# Stepwise changes to a minibinder against an RCK C-terminal domain-containing protein

The target is an RCK C-terminal domain-containing protein from unclassified Theionarchaea.

Target sequence: MLRDIIQEMKDTSELMIDLAFAALLFRDTEIAEDVQELEEQMDTLNYQAKMTVLELAQEVSREGLLSVLELINATENIADAAGEIASNVFRGEIHPIFKEAMQETEEVVTRFQISEESVLADQTLGELKLATKTGMHVFLVKRSKKYIINPEKNFRLQKGDIIFAEGPPEGKDQLEDLL

Starting minibinder sequence: MRRRRRDWRWDDRRRRIRRRLRRLARFLRAAMKSGDPSLIPKVMSILKHAIFFYAFWDRFIDI

Structure prediction before any mutation:
């Protein structure tokens, strides 16, 4: 019960981190709006987690629950910061250095949408062996209004999916050629 | 054998965490170069709390 709530807060905060990064890097207002919605969901989870801790404090040692409260607070602080970072997209104040910073390393972050003609459509990440063939690691998929973080190798790509990947610049070119 | 299975699962999870932290560090560097005073403390807050959470999460799961 409490463990499941904190697991959901962890998963949601991790998603918010990746979305805030993507929203700013790609100037994506839709993703930024989704971060704001997730921040509200985190508020609800935070309330539920703290209420559960208070209930448990009547039955178990409060010293152990202090550590749990610190975990809860950490996810809340992550969510607040991610929301504030994403809000910069709405203000249009995105410094071009963010794109330059991605070019200053041998590792790039790219966004790509799966079209009907793509050889990537209707195959799993494992079948495509993208990491082996291109060196690109898919860390986020946007499907309509849902997000899949760190999709597993059995995750099947579909037309219209937007994938976010990181890897060597040559891998980005190889992915673009598959388009 | 069991040790290798446990090590493989934890290694994979740790790799994903390391990738996320590396992306955040690159983002922090960009924020510092931008000179935007509002972004630096927010990225630092995410890094601080994510590192704290990951350090203690494994202990929580084992309980």
């Amino acid at each position: 019960m409490l463990r499941d709530i904190i697991q959901e807060m962890k998963d949601t905060s991790e998603l918010m981190i990746d979305l805030a990064f993507a929203a700013l890097l790609f100037r994506d207002t839709e993703i930024a709006e989704d971060v704001q919605e997730l921040e509200e969901q985190m508020d609800t989870l935070n309330y539920q987690a703290k209420m559960t801790v208070l209930e448990l404090a009547q039955e178990v040692s409060r010293e152990g629950l202090l550590s749990v409260l610190e975990l809860i607070n950490a996810t809340e602080n992550i969510a607040d910061a991610a929301g504030e970072i994403a809000s910069n997209v709405f203000r249009g104040e995105i410094h071009p250095i963010f794109k330059e910073a991605m070019q200053e390393t041998e590792e790039v972050v790219t966004r790509f949408q799966i079209s009907e003609e793509s050889v990537l459509a209707d195959q799993t990440l494992g079948e495509l062996k993208l990491a082996t063939k291109t060196g690109m690691h898919v860390f986020l998929v946007k499907r309509s209004k849902k997000y899949i973080i760190n999709p597993e190798k059995n995750f099947r790509l579909q037309k219209g999916d937007i994938i976010f990947a990181e890897g060597p610049p040559e891998g980005k070119d190889q992915l673009e050629d598959l388009l | 054998m069991r040790r290798r299975r446990r090590d493989w699962r934890w290694d994979d999870r740790r790799r994903r965490i390391r990738r996320r932290l590396r992306r955040l560090a690159r983002f922090l560097r960009a924020a510092m170069k931008s000179g935007d005073p509002s972004l630096i403390p927010k990225v630092m807050s995410i890094l601080k709390h994510a590192i704290f959470f990951y350090a203690f999460w494994d202990r929580f799961i084992d309980i």

Nothing here is measured experimentally; all structures and binding effects are computational predictions.

## Step 1: Phe52→Tyr + Tyr54→Leu

Phe52→Tyr + Tyr54→Leu is expected to weaken the complex greatly relative to the starting design. On the binder's second helix, Phe52 originally lies against target Glu70, Leu71 and Ala74, while Tyr54 hydrogen-bonds to target Glu14. Leucine cannot make that bond, which may contribute, but the variant has no reliable placement from which to read new contacts. The starting sequence remains the working design.

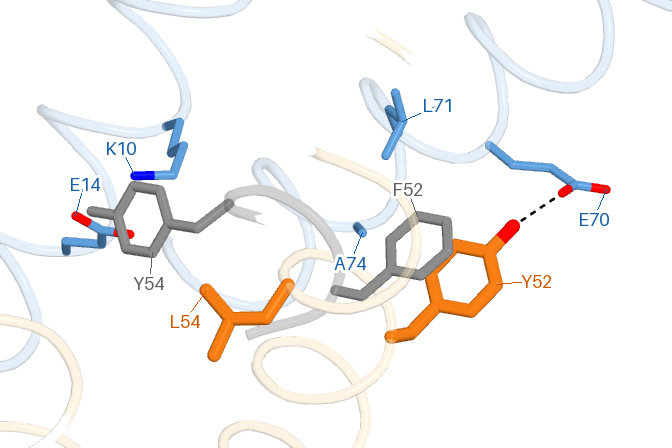
Phe52→Tyr + Tyr54→Leu, with old side chains in gray, new ones in orange, and target Lys10, Glu14, Glu70, Leu71 and Ala74 in blue. Only one of the repeated predictions is pictured each time, with dashes for its possible hydrogen bonds; the description keeps to bonds found in a majority of the models.

## Step 2: Ser34→Leu + Phe53→Tyr

Once Ser34→Leu + Phe53→Tyr is made, the predicted interaction is severely undermined. In the working design, Ser34 on the first helix touches target His95, and Phe53 on the second sits among target Ile6, Lys10, Leu71, Ala74 and Thr75. A tyrosine hydroxyl may be costly to bury in this largely nonpolar site. The variant cannot be positioned with confidence, and neither change is kept.

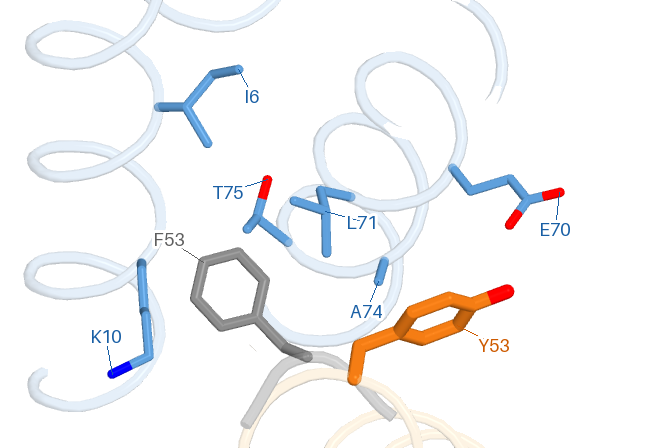
Phe53→Tyr with target Ile6, Lys10, Leu71, Ala74 and Thr75.

## Step 3: Ala50→Glu + Phe53→His

For predicted binding, Ala50→Glu + Phe53→His is very harmful. Binder Ala50, a helical turn from Phe53, only grazes target Ile78. Glutamate would bring a charge toward that hydrophobic residue, while histidine makes position 53 more polar. Either could explain why no dependable bound arrangement emerges, and both are discarded.

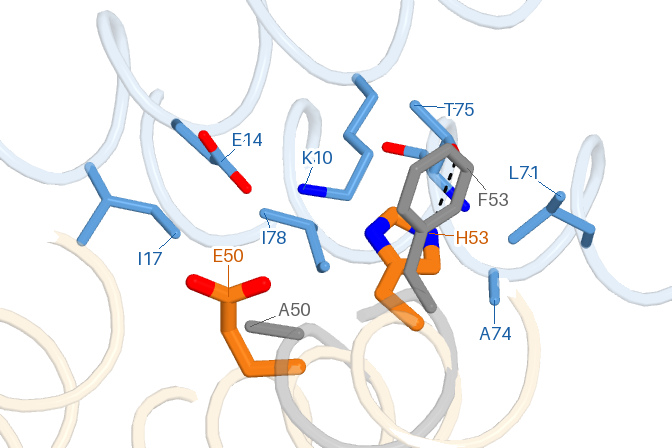
Ala50→Glu + Phe53→His with target Lys10, Glu14, Ile17, Leu71, Thr75 and Ile78.

## Step 4: Lys42→Glu + Ala50→Ser

In the modelled complex, the Lys42→Glu + Ala50→Ser variant binds less favorably than the working design. Lys42, on the binder's second helix, forms a salt bridge with target Glu84. Glu42 stays beside that residue, so attraction probably becomes repulsion. Ser50 only brushes target Ile17 and Ile78, and contacts along the binder's first helix also shift. The pair is dropped.

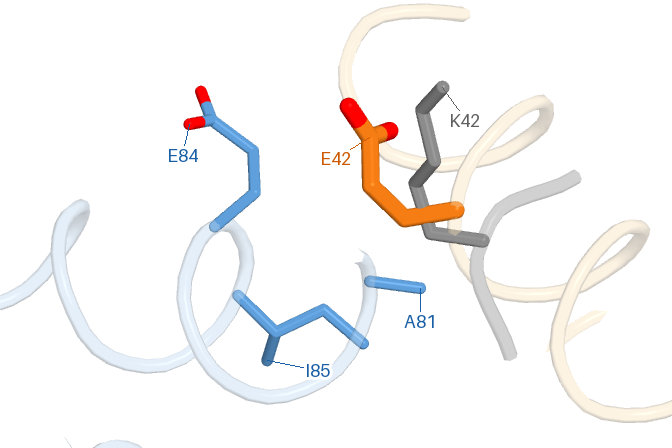
Lys42→Glu with target Ala81, Glu84 and Ile85.

## Step 5: Leu24→Ile + Phe27→Tyr

Leu24→Ile + Phe27→Tyr is expected to strengthen the complex greatly. Both positions lie on the binder's first helix, where residue 24 touches target Ile17 before and after. Tyr27 keeps the phenylalanine's contacts with target Phe21 and Phe98, but exchanges target Leu24 and Ile85 for Leu25, Met102 and Val109.

Nearby, binder Arg26 gains a salt bridge to target Glu166, and binder Ala30 and Lys33 reach target Ala101, although Arg26 leaves target Met102 and Ser34 leaves target His95. The helix may be seated better, but the share of each change is unknown. Both enter the working design.

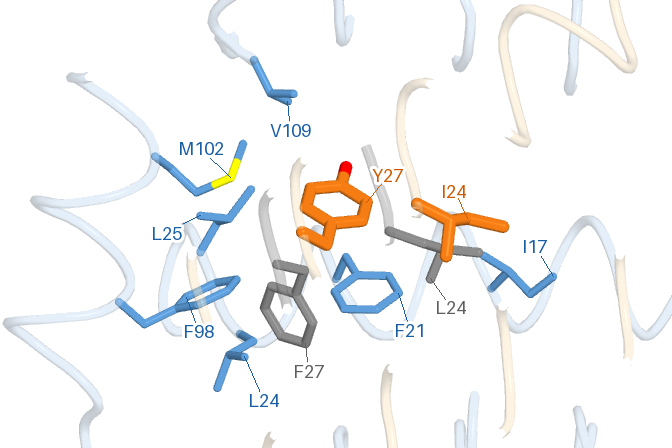
Leu24→Ile + Phe27→Tyr with target Ile17, Phe21, Leu25, Phe98, Met102 and Val109.

## Step 6: Arg3→Val + Trp57→Tyr

With Arg3→Val + Trp57→Tyr in place, the predicted interaction is roughly preserved. Binder position 3 lies in a loop and makes no lasting target contact in either form. On the second helix, Tyr57 rests against target Ile6 and Lys10 as tryptophan does, and hydrogen-bonds to target Gln7 instead of packing against it. That bond may offset the smaller ring and binder Phe56's lost contact with target Leu71. The working design is unchanged.

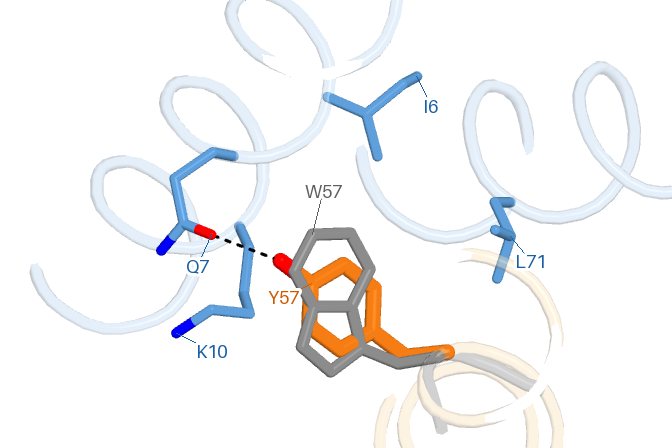
Trp57→Tyr with target Ile6, Gln7, Lys10 and Leu71.

## Step 7: Met1→Val + Arg20→Gln

Met1→Val + Arg20→Gln is computed to be highly detrimental to binding. Arg20, on the binder's first helix, forms salt bridges with target Glu14 and Asp18, which the shorter, neutral glutamine scarcely reaches. Binder position 1 has no persistent target contact before or after, so losing those charge pairs is the likelier cause. Neither change is carried forward.

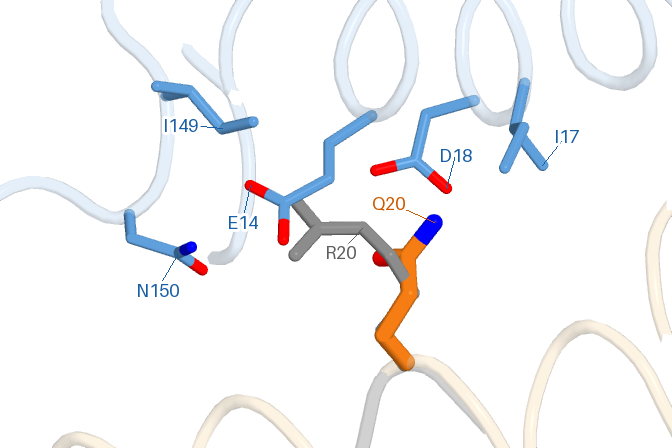
Arg20→Gln with target Glu14, Ile17 and Asp18.

## Step 8: Arg19→His + Tyr27→Val

As modelled, the Arg19→His + Tyr27→Val variant binds far less favorably than the working design. Val27 still touches target Phe21 and Phe98 but loses Leu25, Met102 and Val109, suggesting that it is too small for this hydrophobic patch. Earlier on the same helix, residue 19 switches from target His137 to Glu107, and binder Arg23 loses its packing against target Phe139 and Glu166. New salt bridges from binder Arg15 and Arg16 apparently do not compensate, and the variant is set aside.

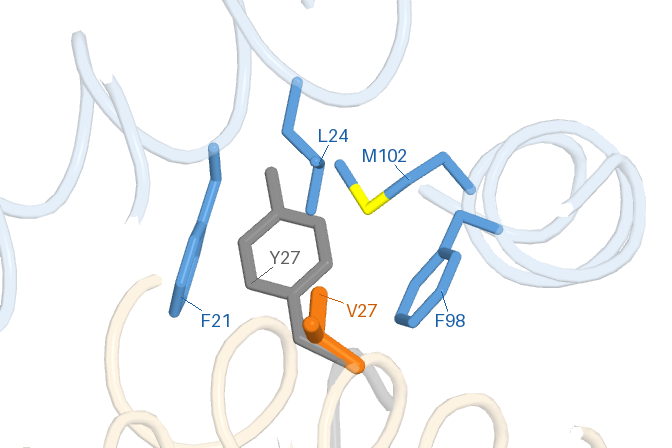
Tyr27→Val with target Phe21, Leu24, Phe98 and Met102, the old binder superposed on the new pose.

## Step 9: Arg23→Met + Phe56→Met

Arg23→Met + Phe56→Met is expected to weaken the complex. From the binder's first helix, Arg23 pairs with target Asp18 and Glu166 and lies against Phe139. Methionine touches only Glu166 and has no charge to pair with it. On the second helix, Met56 keeps phenylalanine's contact with target Leu71. Position 23 is thus the more plausible cause, even though binder Arg19 takes up a salt bridge to Glu166. The working design stands.

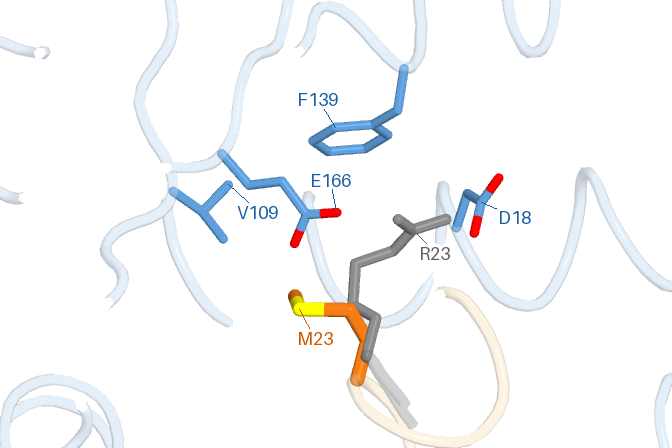
Arg23→Met with target Asp18, Val109, Phe139 and Glu166.

## Step 10: Arg19→Tyr + Phe53→Tyr

Once Arg19→Tyr + Phe53→Tyr is introduced, the computed interaction is much weaker. Beforehand, binder Arg19 touches target His137, and Phe53 contacts target Lys10, Leu71, Ala74 and Thr75. Afterward, the binder's placement is uncertain. Tyr53 accompanies the same result in step 2 with a different partner change, which points toward the hydroxyl without isolating it. Neither change is retained.

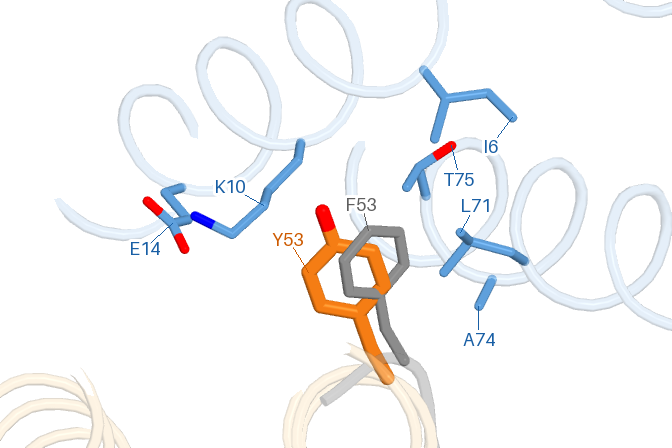
Phe53→Tyr with target Lys10, Glu14, Leu71, Ala74 and Thr75.

## Step 11: Arg26→His + Tyr27→Lys

For predicted binding, Arg26→His + Tyr27→Lys is strongly unfavorable. Binder Arg26 forms salt bridges with target Glu107 and Glu166, which a shorter, mostly neutral histidine is unlikely to maintain. Lysine would put a charge where the Tyr27 ring meets hydrophobic target residues such as Phe98 and Met102. Both explanations are tentative because the variant yields no trustworthy bound structure. It is not adopted.

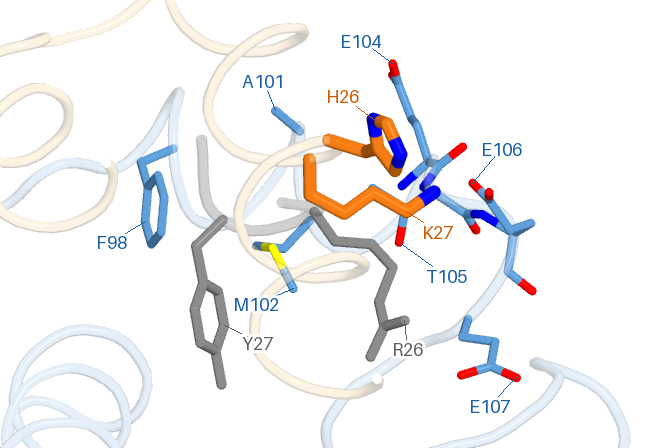
Arg26→His + Tyr27→Lys, laid onto the earlier design's pose, with target Phe98, Met102, Thr105 and Glu107.

## Step 12: Arg16→Glu + Phe53→Ala

In the computed complex, the Arg16→Glu + Phe53→Ala variant binds much less favorably than the working design. Ala53 only skims target Leu71 and Ala74, probably leaving the phenylalanine's site underfilled. Binder Tyr54 moves its hydrogen bond from target Glu14 to Ser13, and binder Phe56 leaves target Leu71. On the first helix, Glu16 still touches target Asn150, though its reversed charge may also matter. Both changes are dropped.

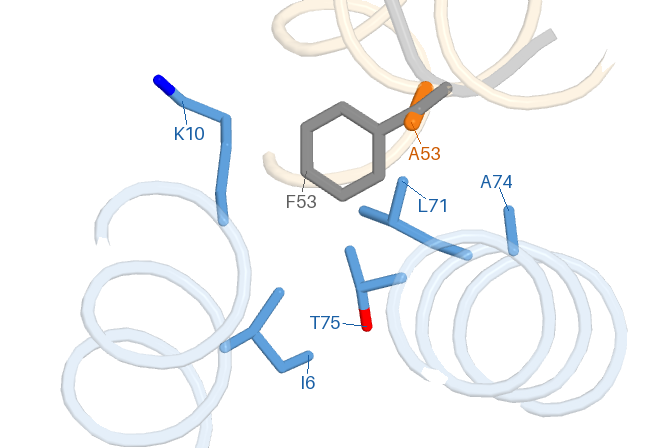
Phe53→Ala with target Ile6, Lys10, Leu71, Ala74 and Thr75.

## Step 13: Ile46→Phe + Phe52→Arg

Ile46→Phe + Phe52→Arg is expected to weaken the complex greatly. On the binder's second helix, Phe46 keeps isoleucine's contacts with target Ile17, Phe21, Ala81 and Ala82 and adds Ile85. Arg52 loses the packing against target Glu70 and finds no stable partner. Binder Lys42 and His49 also leave target Ile85 and Ala74, respectively. Crowding at 46 or the missing ring at 52 could be responsible, despite added packing from the first helix. The pair is not kept.

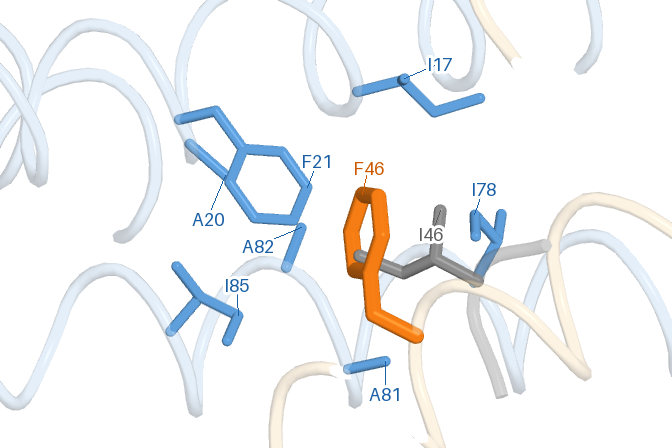
Ile46→Phe with target Ile17, Phe21, Ala81, Ala82 and Ile85.

## Step 14: Phe53→Leu + Phe56→Leu

Once Phe53→Leu + Phe56→Leu is made, the predicted interaction is strengthened. Leu53 keeps only target Thr75 among the phenylalanine's partners, so its own contacts do not explain the gain. Leu56 holds target Leu71 and adds Glu70. Elsewhere, binder Trp57 reaches target Leu71, Arg20 meets target Ile17, and Lys42 hydrogen-bonds to target Asn88. Smaller side chains that remain substantially hydrophobic may let the helix settle more closely. Both changes join the working design.

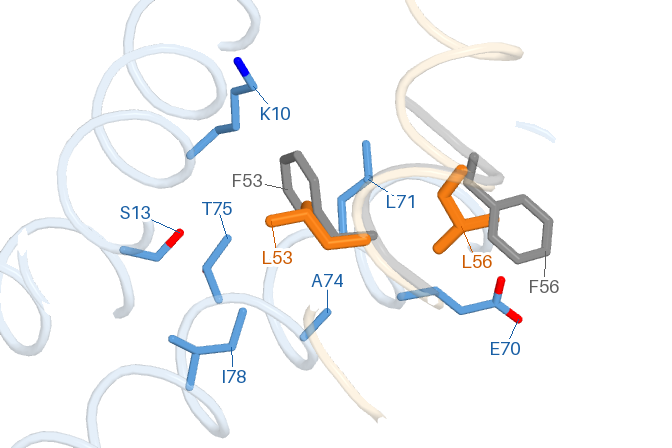
Phe53→Leu + Phe56→Leu with target Lys10, Glu70, Leu71, Ala74 and Thr75.

## Step 15: Tyr54→Phe + Phe60→Ile

Tyr54→Phe + Phe60→Ile is predicted to be very harmful to binding. Phe54 still lies against target Glu14 but lacks the hydroxyl that bonds to it. Near the end of the binder's second helix, Ile60 keeps target Leu71 and trades target Arg3 for Ser67 and Val68. Binder Arg29 also loses its salt bridge to target Glu106. A role for the Tyr54 hydrogen bond fits steps 1 and 12, although no step tests it alone. The working design is unchanged.

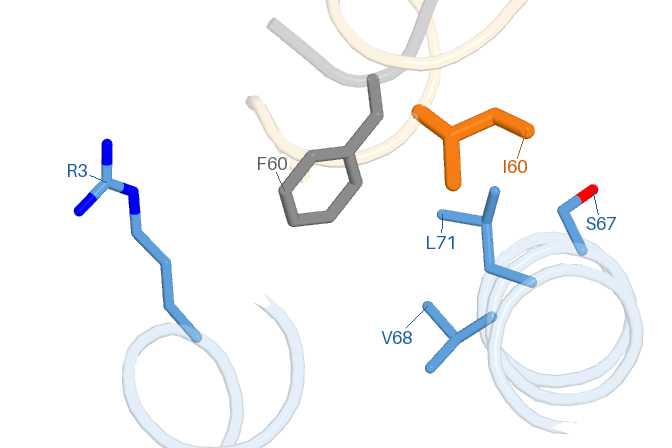
Phe60→Ile with target Arg3, Ser67, Val68 and Leu71.

## Leu24→Ile + Phe27→Tyr + Phe53→Leu + Phe56→Leu

The best design overall combines the changes from steps 5 and 14. It is predicted to bind far better than the starting design, and its interface is modelled with confidence.

Final sequence: MRRRRRDWRWDDRRRRIRRRLRRIARYLRAAMKSGDPSLIPKVMSILKHAIFLYALWDRFIDI

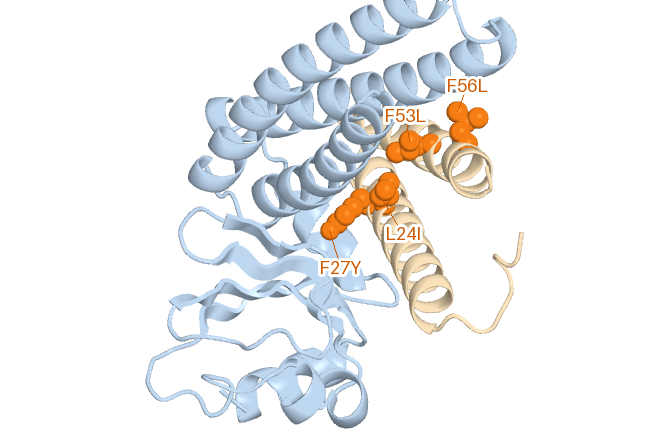
The whole final complex, with the target in pale blue, the binder in pale orange and the side chains that differ from the start as orange spheres.

## What the predictions favor

On the binder's first helix, the predictions favor long, positive side chains facing the target's acidic residues: Arg20 with Glu14 and Asp18, Arg23 with Asp18 and Glu166, and Arg26 with Glu107 and Glu166. They also favor an aromatic ring at binder position 27 against target Phe21, Met102 and Val109, best as tyrosine accompanied by Ile24.

On the second helix, they favor Lys42 near target Glu84 and Asn88, Ile46 against target Ile17 and Phe21, and the Tyr54 hydroxyl directed at target Glu14. Hydrophobic side chains at binder positions 52, 53, 56, 57 and 60 cover the surface around target Leu71. Leucines at 53 and 56 together do better than phenylalanines, and position 57 accepts tryptophan or tyrosine.

The predictions disfavor removing or reversing the binder's paired positive charges, placing small or charged residues at 27, making position 53 polar or very small, and losing the hydroxyl at 54. A bulkier residue at 46 combined with arginine at 52 also fares poorly. Because every step makes two changes, these preferences for single positions remain inferences.